Ranked variants of a nanobody against Arabidopsis thaliana S-protein homolog 13 (SPH13)

Target, SPH13: GRLELKNEISGVASVRKAKLAVRCWSNEDDLGWNMLKPKQSRIWKFTTMNMWPFQKTEFRCQFRSGFGTTNEDVVTVFSVKDGFRKQCGVGGDECFWVAKRDGFYLRRIVKDGGGDSRKKYVDVLKSKWVWKW

Starting nanobody, numbered sequentially along the chain: QVQLQESGGGLVQAGGSLRLSCAASGFTFHEYAMGWYRQAPGKEREFVASASWEGSILYADSVKGRFTISRDNAKNTVYLQMNSLKPEDTAVYYCARMEFDSTDWTYDYWGQGTQVTVSS

The two are predicted to dock like this:
Amino acid sequence: GRLELKNEISGVASVRKAKLAVRCWSNEDDLGWNMLKPKQSRIWKFTTMNMWPFQKTEFRCQFRSGFGTTNEDVVTVFSVKDGFRKQCGVGGDECFWVAKRDGFYLRRIVKDGGGDSRKKYVDVLKSKWVWKW
Amino acid sequence: QVQLQESGGGLVQAGGSLRLSCAASGFTFHEYAMGWYRQAPGKEREFVASASWEGSILYADSVKGRFTISRDNAKNTVYLQMNSLKPEDTAVYYCARMEFDSTDWTYDYWGQGTQVTVSS
Repeated sequence: GRLELKNEISGVASVRKAKLAVRCWSNEDDLGWNMLKPKQSRIWKFTTMNMWPFQKTEFRCQFRSGFGTTNEDVVTVFSVKDGFRKQCGVGGDECFWVAKRDGFYLRRIVKDGGGDSRKKYVDVLKSKWVWKW
Repeated sequence: QVQLQESGGGLVQAGGSLRLSCAASGFTFHEYAMGWYRQAPGKEREFVASASWEGSILYADSVKGRFTISRDNAKNTVYLQMNSLKPEDTAVYYCARMEFDSTDWTYDYWGQGTQVTVSS
């Protein structure tokens, strides 16, 4: 499986407002807080196993931007559950999240043309930034 | 040089009102979020209210409905209107400039504070 978080915050007067702080963890690993500059990505590649006890692959994150946080303090960004994987689009083994100026989006892959050069996306708003800390 | 100067504190009876002001200079005011914090004797400094550069506002639960933060970017000033004051509101009130660093919101400059005393 593959999880990507990308900072696409733009259209701001100051680069300092375009930063994104991210803390992500799985059941086994906590990667701590990391800063994403504009246009930077954090990518996780992992094996998803559909056998007990490995059926619990799940990644959760906290986000802080110059415009606030997500509405929920902790956002599930990947899970092996079929209901979650459908949200990520075709295949459900790759999830792609994008932070924008107005909020946090799930980028769904809606068509895979058999190659990487012609993928189509739909960005679905998951949370506007909420001014809290 | 960044400067923050609070004013408007004083002695007031419970149920009364005060309006605090924080005059800012030495930086591009409208690019920064601004906040109010308070510190009662023997206690740690606590959050009261904040206003983002885009007009978003947050209050501590203890002051919601009684306090109103506002800002005037033309005058480089942030205000705290305090109504229905209680003795537990007694504290030194600080204006602060908020900055976003690598992991969290922090305050890089603070004013000297203004004393608010609420008598019963």

All structures and binding outcomes described here were computed, and none was tested by experiment.

The first variant carried S50->I in CDR2, replacing a serine that formed a hydrogen bond with target W131. Predicted binding was much weaker than for the starting design, which remained the current lead. The variant could not be placed reliably on the target. Isoleucine has no hydroxyl and is branched, so it may have both broken the hydrogen bond and crowded the tryptophan.

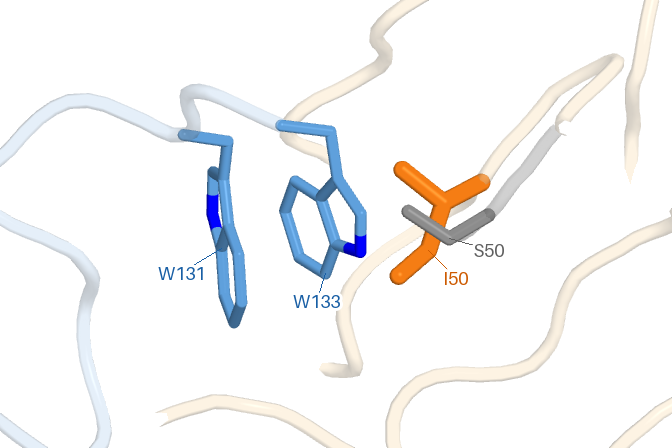
S50->I near target W131 and W133, with the old side chain in gray, the new one in orange and target residues in blue. Here and below, any dashes link polar atoms that lie close in one sampled model; the description keeps to bonds found in a majority of the models.

In CDR1, E31->S replaced a glutamate that lay against target K17 and made a backbone hydrogen bond to target R16. The mutation was predicted to be strongly deleterious, and no dependable binding mode emerged. Because serine can make the same backbone bond, the likelier cause was the loss of an acidic side chain beside these basic residues.

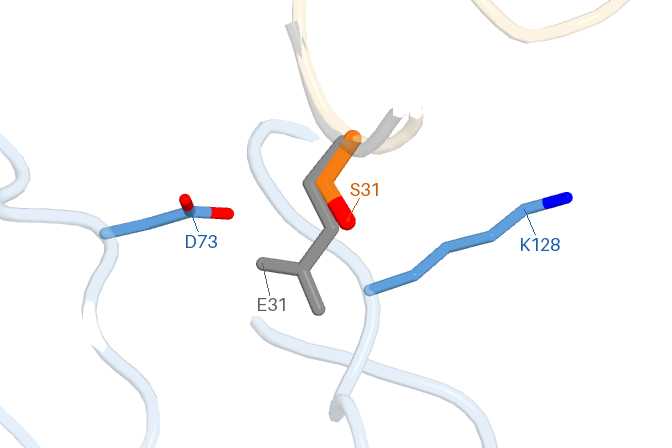
E31->S, with the earlier binder superimposed on the variant and target D73 and K128 drawn.

E31->D shortened the same glutamate, next to target R16 and K17, while keeping its charge. Predicted binding improved, and this variant became the current lead. D31 retained the earlier contacts and added a salt bridge to target K17, while binder W105 gained a hydrogen bond to the backbone of target S65. The shorter side chain probably held its carboxylate in a better position to pair with the lysine.

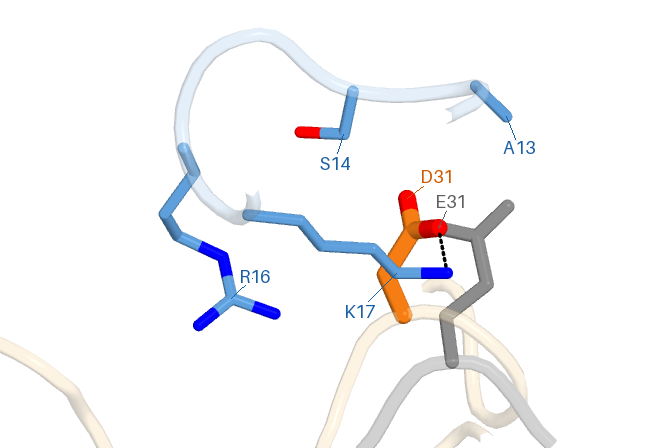
E31->D with target A13, S14, R16 and K17.

The CDR2 mutation E54->M removed a glutamate that rested on target F67 and formed a salt bridge with target R101. This variant was predicted to bind far worse than the current lead, and its position on the target was uncertain. Methionine could plausibly cover the phenylalanine but cannot form an ion pair with the arginine, suggesting that the charge mattered.

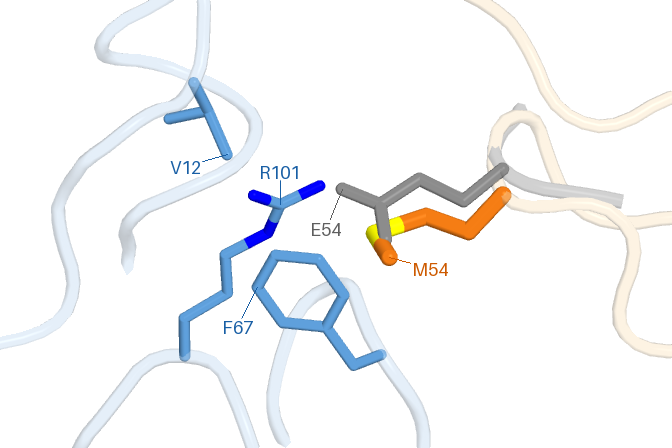
E54->M with target V12, F67 and R101.

H30->E introduced an acid in CDR1, where the histidine of the current lead made a backbone hydrogen bond to target K17. Predicted binding was sharply reduced. No reliable complex was obtained, so contacts could not explain why an acid fared so badly near a lysine.

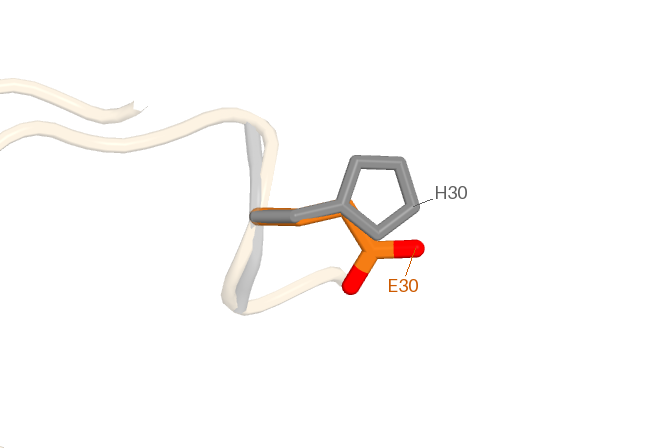
Close-up of H30->E in the binder.

In CDR3, M98->D replaced a methionine that packed against target W131 and W133. The variant was far inferior by the score and had no well-defined bound orientation. Placing a short, charged side chain against these indole rings would probably sacrifice hydrophobic contact and strip water from the carboxylate without offering it a partner.

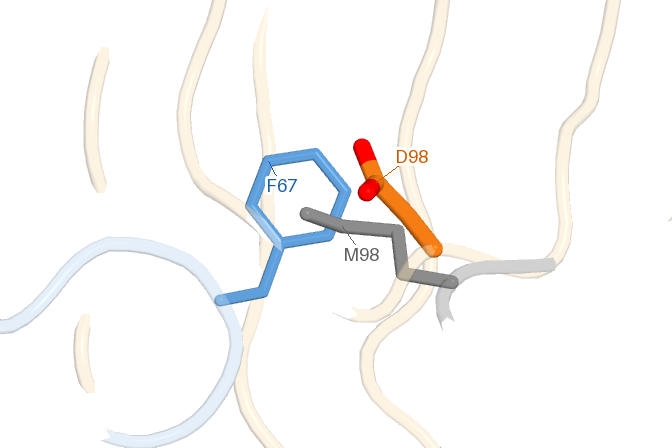
M98->D, with the two binders superimposed and target F67 drawn.

H30->S put a small, neutral residue in place of the histidine whose backbone bonded to target K17. Predicted binding was weaker. S30 kept that bond, but contacts shifted elsewhere: binder S50 reached target W133, and binder F100 reached target A21 and M35. Meanwhile, binder W53 and L58 lost contact with target G66 and K132, respectively, and binder W105 lost its bond to target S65. These losses may have outweighed the gains.

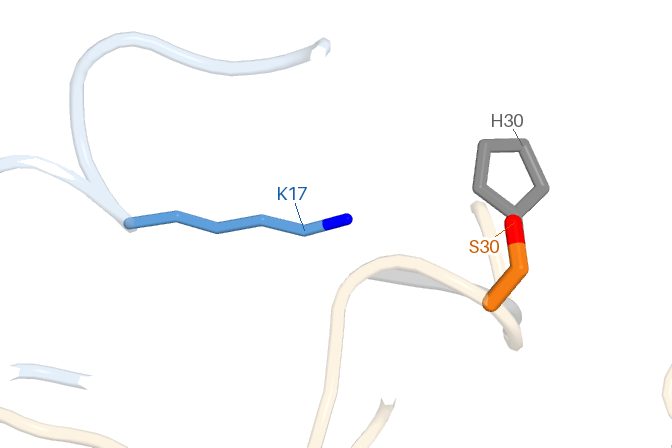
H30->S beside target K17.

Aspartate was then tried at the same position, H30->D, again replacing the histidine bonded to target K17. This variant was predicted to bind better and became the current lead, now carrying D30 and D31. The backbone bond persisted and no new contact appeared. A short acid may have suited the positive charge of target R16 and K17, although the glutamate result indicated that charge alone was insufficient.

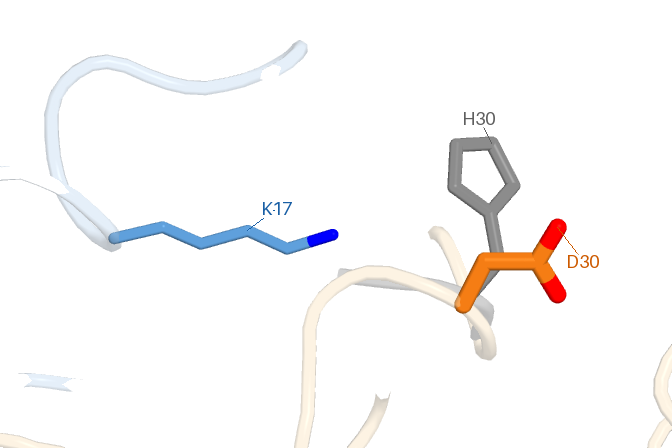
H30->D beside target K17.

The next variant combined A51->L in CDR2 with D104->W in CDR3. A51 had no consistent contact with the target, whereas D104 lay against target R64 and formed a salt bridge with it. Together the mutations were predicted to be deleterious. L51 only grazed target W131, W104 contacted target R64, T69 and W133, and binder S50 and Y107 also met target W133. The salt bridge was gone, as were the hydrogen bonds from binder D30 and W105 to target K17 and S65. The added packing apparently did not compensate, though neither mutation was tested alone.

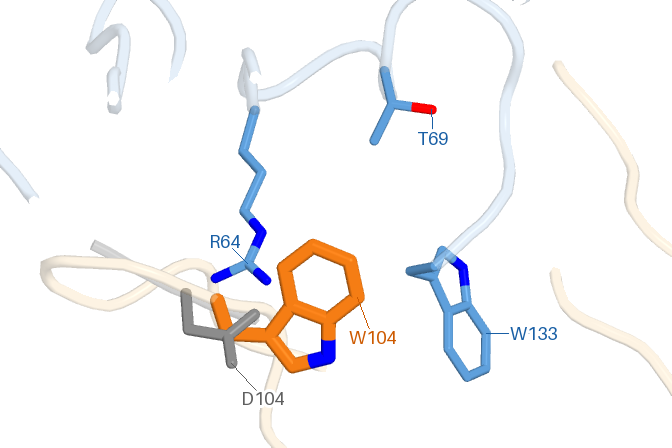
D104->W with target R64, T69 and W133.

S52->M and S56->F together enlarged two CDR2 serines, both of which touched target W131. Predicted binding was much weaker, and the modelled arrangement was too uncertain to interpret. There may have been little room for bulk at these positions, but the effect could not be assigned to either one.

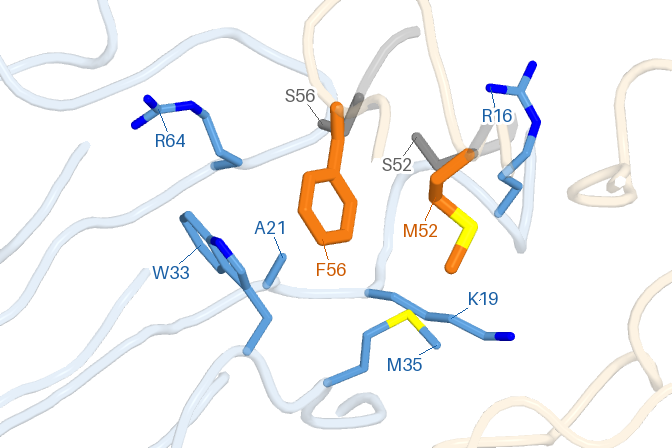
S52->M and S56->F, with the binders superimposed and target R16, K19, A21, W33, M35 and R64 drawn.

A51->L was next paired with W105->D. Unlike A51, which made no stable contact, W105 packed against target G66, W131 and W133 and hydrogen-bonded to the backbone of target S65. The pair was predicted to be strongly deleterious and gave no trustworthy complex. Exchanging a large aromatic residue for a small acid was a plausible cause, although no variant isolated that change.

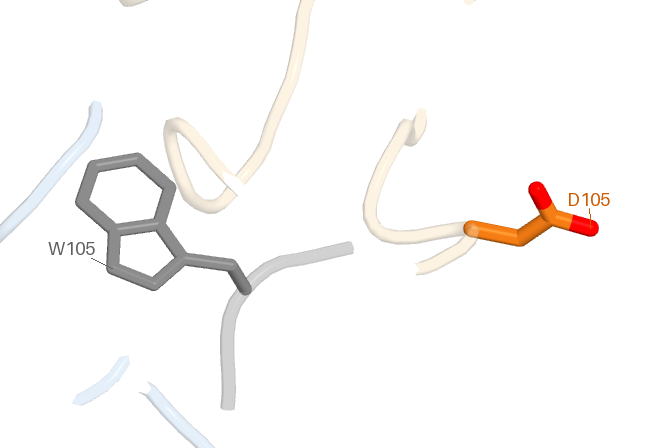
W105->D, with the earlier binder superimposed on the variant.

Within CDR2, A51->M was combined with L58->Y. The alanine lacked a regular partner, and the leucine touched target K132 and W133. Predicted binding was stronger, and both mutations joined D30 and D31 in the current lead. Y58 kept the leucine's contacts and extended to target W131, which M51 merely brushed. Binder D30 lost its bond to target K17, and binder F100 lost contact with target G66. Broader aromatic packing may have helped, but the contributions of the two mutations were not separated.

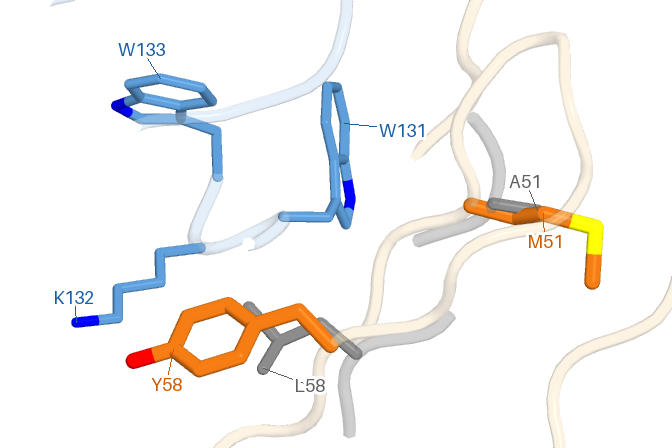
L58->Y and A51->M with target W131, K132 and W133.

F100->W enlarged a CDR3 ring that sat against target K19, A21, R64 and S65. Predicted binding was essentially unchanged, and the current lead kept F100. W100 left target K19, added contacts with target R16 and G66, and hydrogen-bonded to the R16 backbone. Binder W53 gained contact with target F67, and binder S102 engaged target K19 and M35, but binder T103 lost its packing against target W33, N34 and M35. The gains and losses appeared to cancel.

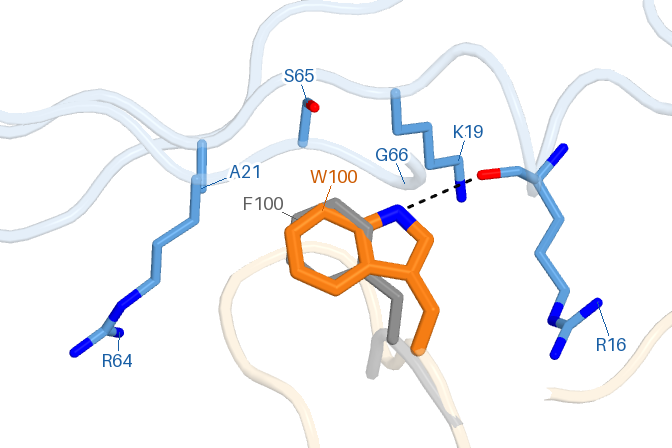
F100->W with target R16, K19, A21, R64, S65 and G66.

In CDR1, Y32->R replaced a tyrosine that lay against target R16. The variant was predicted to bind far worse, with no credible placement on the target. The new arginine probably brought charge repulsion where an aromatic ring had offered a favorable surface.

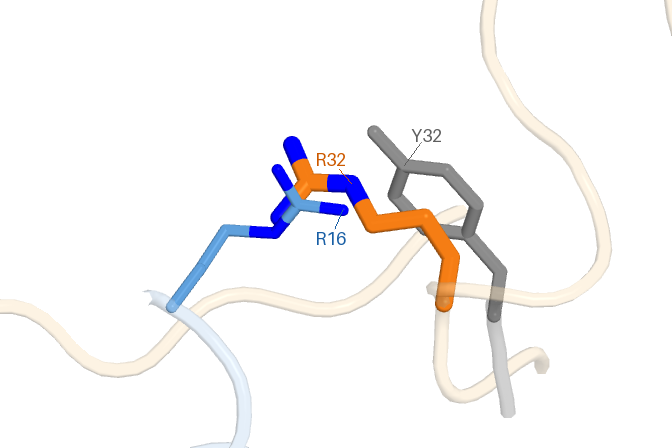
Y32->R beside target R16.

The best design overall carried H30->D, E31->D, A51->M and L58->Y. It was predicted to bind far better than the starting nanobody, and its interface was modelled with moderate confidence.

Final nanobody: QVQLQESGGGLVQAGGSLRLSCAASGFTFDDYAMGWYRQAPGKEREFVASMSWEGSIYYADSVKGRFTISRDNAKNTVYLQMNSLKPEDTAVYYCARMEFDSTDWTYDYWGQGTQVTVSS

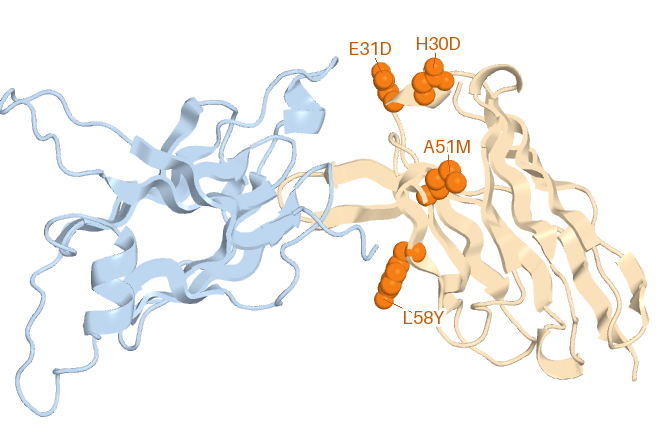
The final complex, with the target in pale blue, the binder in pale orange and side chains that differ from the start as orange spheres.

Overall, the predictions favored a binder that covered target W131 and W133 with aromatic and hydrophobic side chains, notably F47, Y58, M98 and W105, while keeping small serines at binder positions 50, 52 and 56. They also favored acids facing the target's basic residues: binder D31, E99, E54 and D104 paired with target K17, R16, R101 and R64, respectively. Aspartate was preferred to glutamate at binder positions 30 and 31, tyrosine suited position 32, and either phenylalanine or tryptophan served at position 100. The predictions argued against removing the acids at positions 31 and 54, placing positive charge beside target R16, introducing aspartate against target W131 and W133, and enlarging binder S50 or the S52 and S56 pair.